Tuning a minibinder against the Schizosaccharomyces pombe Gem-associated protein 7 homolog

Target sequence: MAENNKKSTAYIQRMRTLKFYQKMASARIPITVYLHDQREVKAEFGAIDSSESKLAVSNLQTDWGVINRAVIRTGDVVGIEYNLVQEEGEL

Starting minibinder, 65 residues: QEAYISKEDLQKARDAVGPRYESLDPDGIDSVRFTDPVTGREVIAEFERVSKRRWKMTIYYLPPQ

Backbone model:
Amino acid sequence: MAENNKKSTAYIQRMRTLKFYQKMASARIPITVYLHDQREVKAEFGAIDSSESKLAVSNLQTDWGVINRAVIRTGDVVGIEYNLVQEEGEL
Amino acid sequence: QEAYISKEDLQKARDAVGPRYESLDPDGIDSVRFTDPVTGREVIAEFERVSKRRWKMTIYYLPPQ
């Protein structure tokens, strides 16, 4: 029997989302961040804050080189593409 | 540069966006549209097998309205 916590569908979904972010951060998953004006930038997923207002990334690729850590306002984000590569020995 | 992920973690990634993700196509692209409960924005989530070992998951945030 589940504990006496009255978990809603929204709460369960939120917990799944937080776990997803943890796994993406631990693996430093390569991402492409789609911004307004058809720009895209490549980086590694770092974290997202609890209000999902800011996205922290690492190794952000710019025309001037690589920025080790950067913060992108999620209001500027049109989409995030996560690139996942399965380990070779797990086919 | 690539970061490797296990088959189990691929499935967990797909399951982790479950509330934002509902499989519509078993042929290699799964797509779902839902309202993000945190931001209130409409999103489209896609999970696509690009090749034998490569997967792509994309979350699009639709403009308000």

At the site on this Gem-associated protein 7 homolog, the binder's third strand pairs with the target strand V78 to V85 through backbone hydrogen bonds. The binder's helix lies against target F20 and K23. Nothing here is measured: both structures and outcomes are computed predictions. Each candidate applies swaps to the baseline, the best binder so far, and is compared with it.

1. Can I order Q1->K/K7->Q/R41->W without worrying about losing binding? Binder Q1 grazes target P30, K7 rests on target Q86, and R41 brushes target T74 and V77. Result: Yes, predicted binding holds steady, and the baseline stays. Q7 keeps the same partner, while K1 and W41 make little contact.

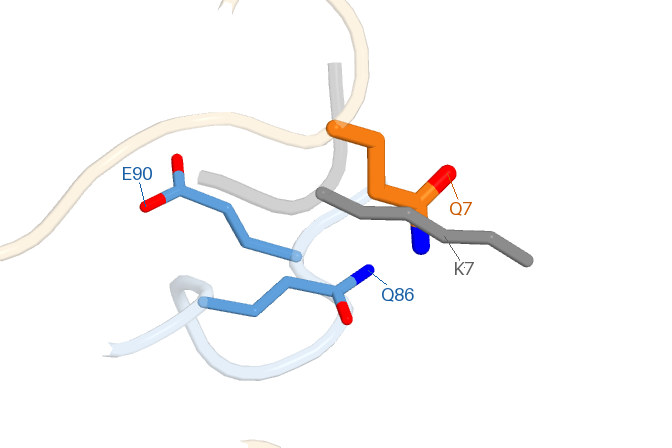
K7->Q near target Q86 and E90, with the old side chain gray, the new one orange and target residues blue. Dashes in these pictures mark polar contacts in a single prediction; the description keeps to bonds found in a majority of the models.

2. Should A16->W go into the affinity-maturation round? A16, in the binder's helix, touches target F20. Result: Optional; modelled binding seems unaffected, so the baseline stands. The tryptophan covers target R16, T17 and F20 and hydrogen bonds to T17, but packing lost elsewhere may offset this.

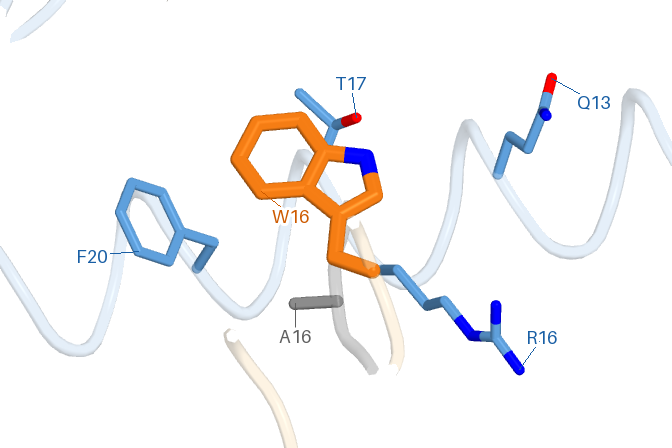
A16->W beside target Q13, R16, T17 and F20.

3. In which direction does R53->W push binding? Binder loop residue R53 shares a backbone hydrogen bond with target Q86 and lies against target E88. Result: Probably downward in the prediction, so R53 stays. Tryptophan keeps the backbone bond and contacts target Q86 and E90 in place of E88. A positive side chain may suit this acidic tail better.

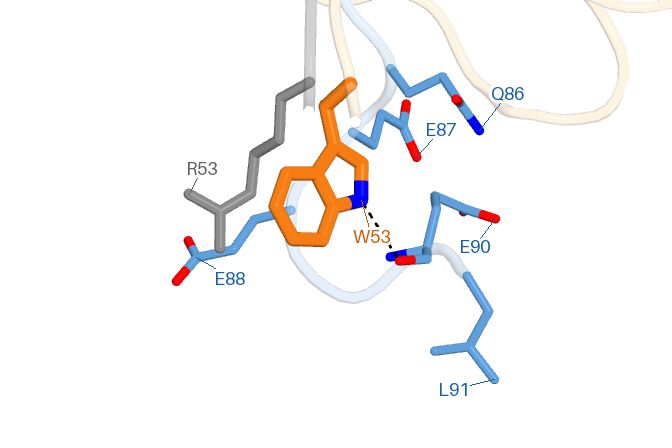
R53->W with target Q86, E87, E88, E90 and L91.

4. Can I order M57->L without risking binding? M57, in the binder's third strand, touches target F20 and Y82 and pairs with the latter's backbone. Result: Yes, binding is predicted to improve, and this becomes the baseline. Leucine keeps those contacts, and binder A16 now meets target R16. The less flexible side chain may settle more readily against the aromatic rings, though the contacts hardly explain the gain.

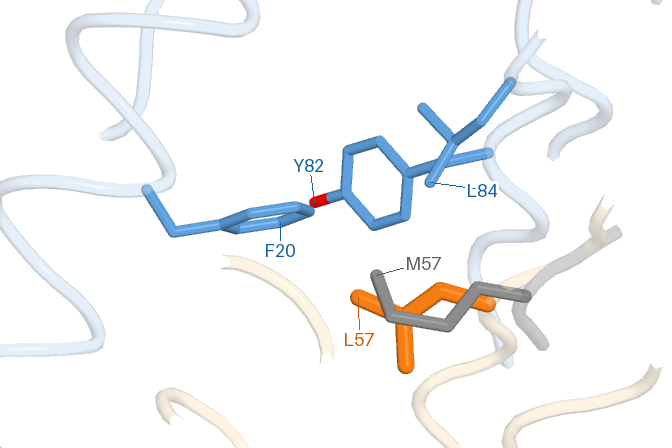
M57->L beside target F20, Y82 and L84.

5. Should R41->H go into the maturation round? R41, in the binder's second strand, lightly touches target T74, G75 and V77. Result: No; it undermines predicted binding and is dropped. Histidine finds no lasting partner, and binder A16 loses target R16. Arginine's reach or charge may matter more than its faint contacts suggest.

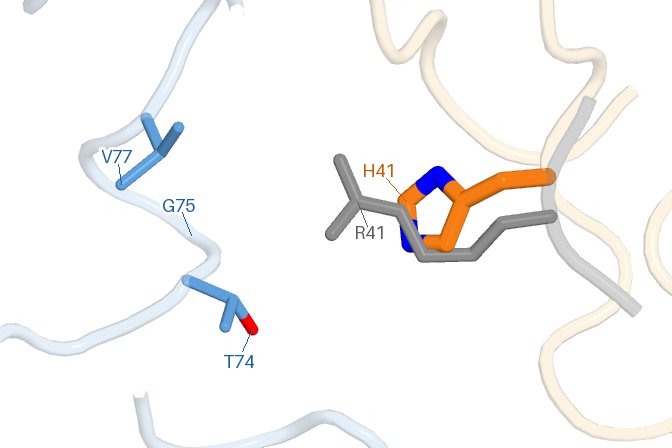
R41->H near target T74, G75 and V77.

6. Which way does A16->F push binding? Binder A16 now sits against target R16 and F20, with a backbone hydrogen bond to target T17. Result: Slightly upward in the model, giving a new baseline. Phenylalanine rests on target T17 and F20, and binder W55 picks up target Q86. Extra nonpolar contact may help, although the larger tryptophan brings no gain in candidate 2.

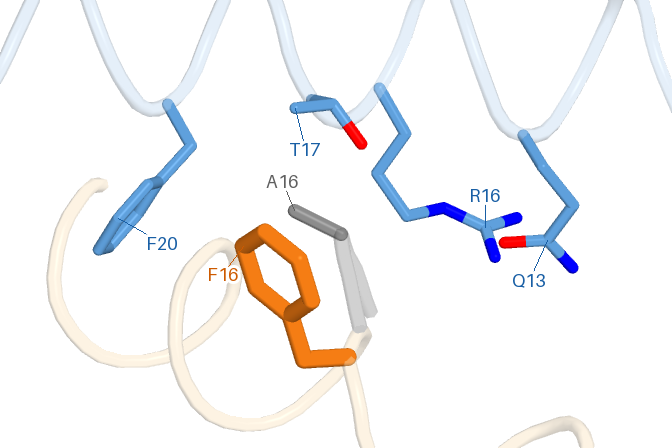
A16->F beside target Q13, R16, T17 and F20.

7. Can I order V32->K/W55->Y/I59->L without losing binding? V32, in the binder's first strand, has no regular target partner. In its third strand, W55 and I59 pair with the backbones of target L84 and I80, and W55 also touches target Q86. Result: Yes, computed binding improves, and all three swaps carry forward. Both backbone pairings survive, Y55 gives up target Q86, and K32 has no steady contact. L59 adds packing against target Y82, a plausible source of the gain, but no swap is tested alone here.

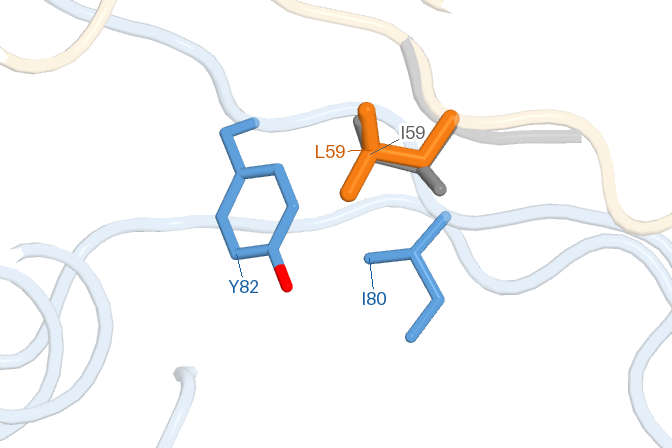
I59->L with target I80 and Y82.

8. Does F16->V belong in the maturation round? Binder F16 leans on target T17 and F20. Result: Yes; it boosts predicted binding and joins the baseline. Valine still touches target F20, and its backbone hydrogen bonds to target Q13, which binder K32 and F34 now also reach. Valine may offer more nonpolar surface than alanine while letting the target helix approach more closely than an aromatic ring does.

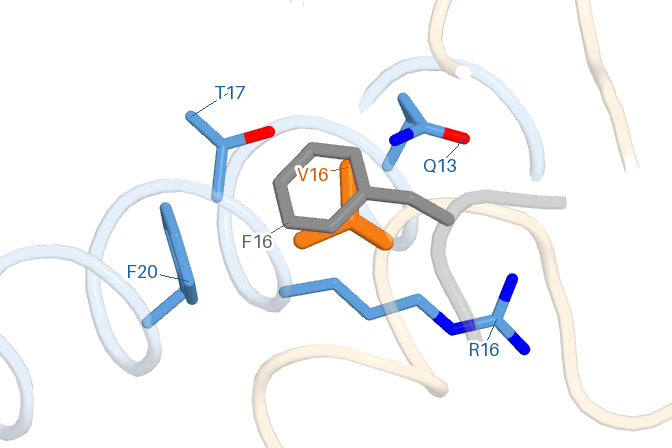
F16->V beside target Q13, R16, T17 and F20.

9. In which direction does F34->Y push binding? F34, in the binder's first strand, rests on target Q13. Result: Nowhere; predicted binding stays put, as does the baseline. Tyrosine makes the same contact, and its hydroxyl gains no steady bond to the target. Binder D36 loses a salt bridge with target R14.

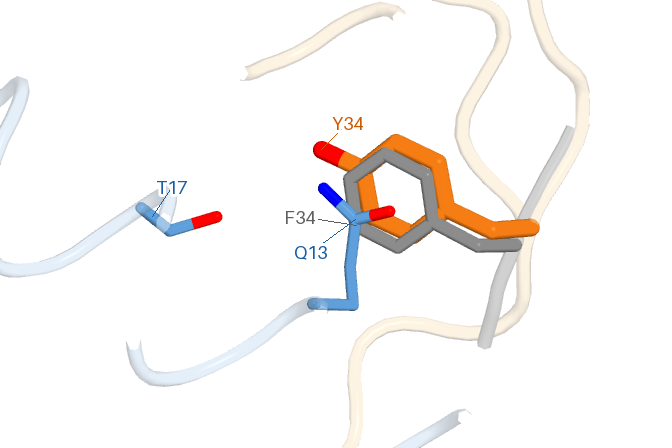
F34->Y near target Q13 and T17.

10. Can I order K12->V/F34->Y/K56->R without worrying about binding? K12, in the binder's helix, touches target K23 and sits near the likewise positive target K19. Binder F34 meets target Q13, and binder K56 forms a salt bridge with target E81. Result: Yes, a slight improvement is predicted, and this candidate becomes the baseline. V12 nestles against target K19, F20 and K23, while Y34 and R56 keep the old partners. Relief of charge repulsion at position 12 is a likely reason, though that swap is not isolated.

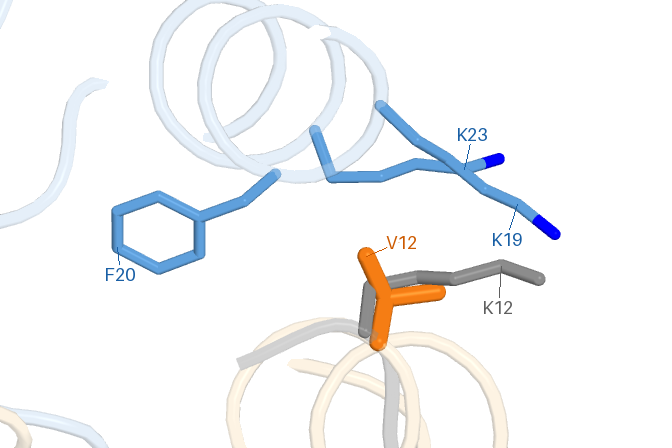
K12->V beside target K19, F20 and K23.

11. Should Q1->D/R56->K/L57->M go into the maturation round? Binder Q1 has no stable contact, R56 bridges to target E81, and L57 touches target F20 while pairing with the backbone of target Y82. Result: Optional; computed binding seems unaffected, and the baseline stays. Lysine preserves the salt bridge, methionine adds packing on target Y82, and D1 grazes target P30. Leucine's advantage in candidate 4 may therefore depend on context, or be masked by the other swaps.

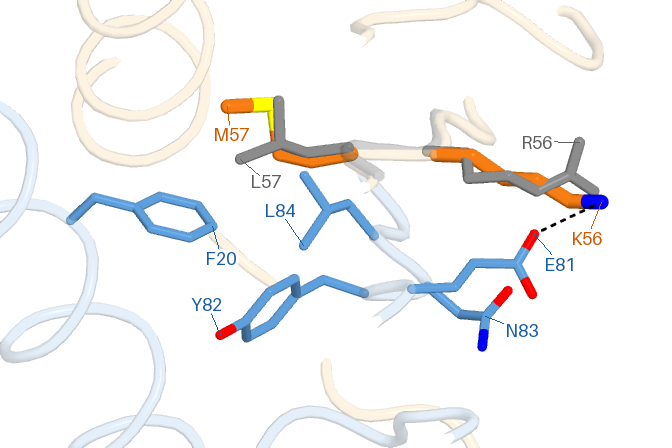
L57->M/R56->K with target F20, E81, Y82, N83 and L84.

12. Which way does R20->P push binding? R20 lies in a binder loop without a lasting target contact. Result: Nowhere, by the prediction, so R20 remains. Proline also stays clear of the target, which probably explains why it is tolerated.

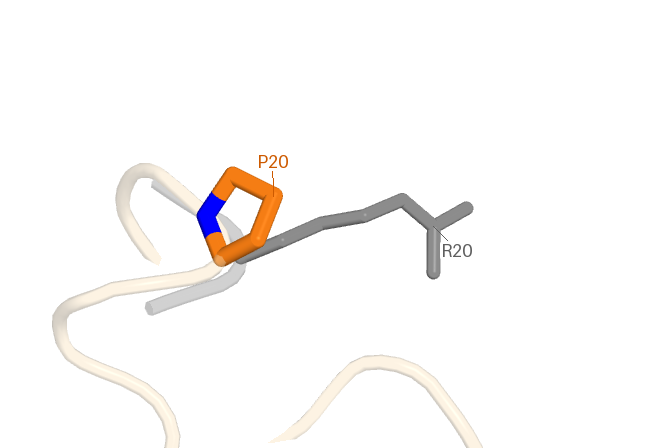
R20->P, with no target residue close enough to draw.

13. Can I order V12->E without losing binding? Binder V12 contacts target K19, F20 and K23. Result: Yes, binding is expected to hold steady, and the baseline keeps valine. Glutamate touches both target lysines but leaves F20. A compatible charge may make up for the lost nonpolar contact, although no salt bridge appears.

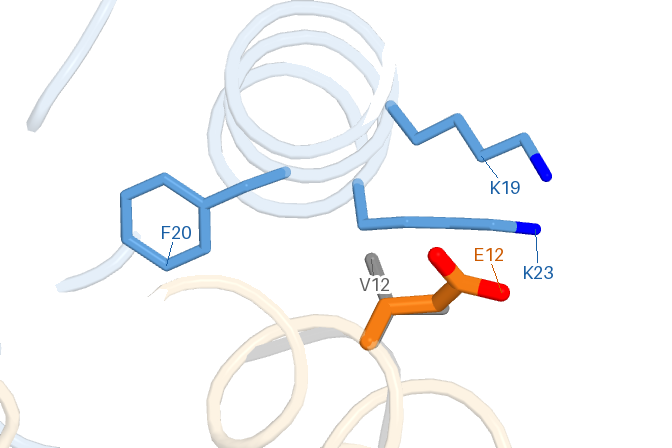
V12->E beside target K19, F20 and K23.

14. Should A3->D/D15->Y/T58->F go into the maturation round? Binder A3, in the opening loop, skims target A27 to P30 and V85. D15, in the binder's helix, brushes target R16, and T58, in its third strand, lies on target E81. Result: No; predicted binding falls sharply, and the candidate is discarded. D3 presses on target P30, Y15 still only brushes target R16, and F58 spreads over target Y34, G79, I80 and E81. The binder's helix loses contacts with target Q13, K23 and Q86. A bulky ring may shift the binder, or aspartate may sit poorly by a largely nonpolar patch, but the effects cannot be separated.

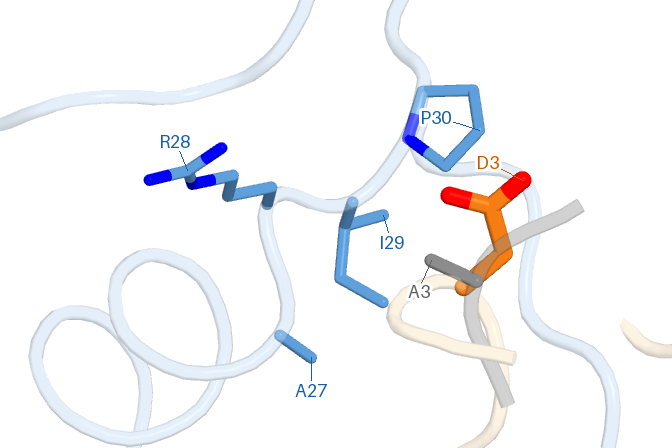
A3->D near target A27, R28, I29 and P30.

15. In which direction does K7->T/P19->Q/R54->F push binding? Binder K7 and P19 just reach target Q86 and R16, respectively, and binder R54 rests on target V85. Result: Nowhere; modelled binding stays put, and so does the baseline. T7 hydrogen bonds to target Q86, Q19 has no steady partner, and F54 still covers target V85. These positions appear to tolerate varied chemistry.

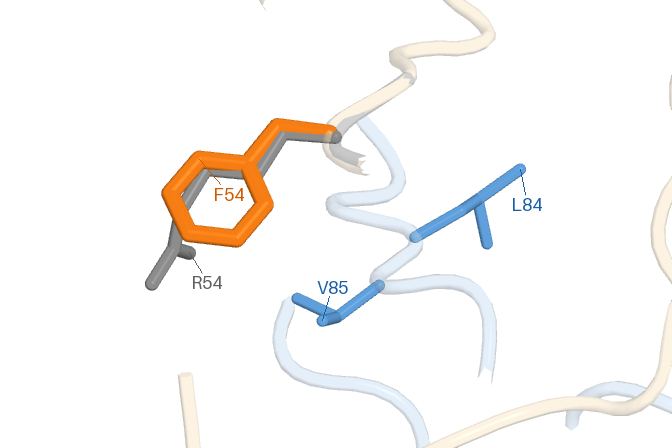
R54->F with target L84 and V85.

16. Can I order Y55->W without risking binding? Binder Y55 pairs with the backbone of target L84. Result: Yes, predicted binding holds steady, and the baseline keeps tyrosine. Tryptophan retains the pairing and regains target Q86. This suggests that the gain in candidate 7 owes more to its other swaps.

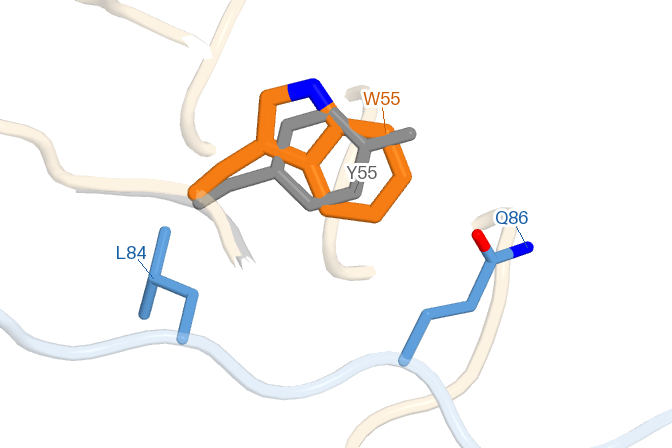
Y55->W with target L84 and Q86.

The best design overall is candidate 10, which is predicted to bind far better than the start. It carries K12->V/A16->V/V32->K/F34->Y/W55->Y/K56->R/M57->L/I59->L.

Final sequence: QEAYISKEDLQVARDVVGPRYESLDPDGIDSKRYTDPVTGREVIAEFERVSKRRYRLTLYYLPPQ

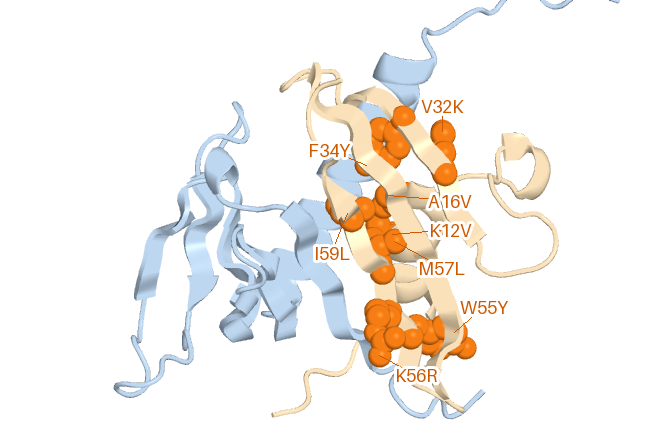
The final complex, with the target pale blue, the binder pale orange and side chains that differ from the start as orange spheres.

The predictions favor a binder that pairs with the target strand and the loop beyond it through the backbones of positions 5, 53, 55, 57, 59 and 61. Around that pairing they favor moderately sized nonpolar side chains: leucines at 57 and 59 toward target F20 and Y82, and valine at 16 against target F20. Binder position 12, beside target K19 and K23, does equally well with valine or glutamate, and is probably best kept free of positive charge. Binder K32 and an aromatic ring at 34 meet target Q13.

The predictions also favor keeping binder D9 opposite target K23, lysine or arginine at 56 opposite target E81, and probably R53 by target E88. Binder R41, which finally hydrogen bonds to the backbones of target T74 and V77, is worth keeping too. They argue against histidine at 41, aromatic bulk in place of valine at 16, probably tryptophan at 53, and above all the combination A3->D/D15->Y/T58->F.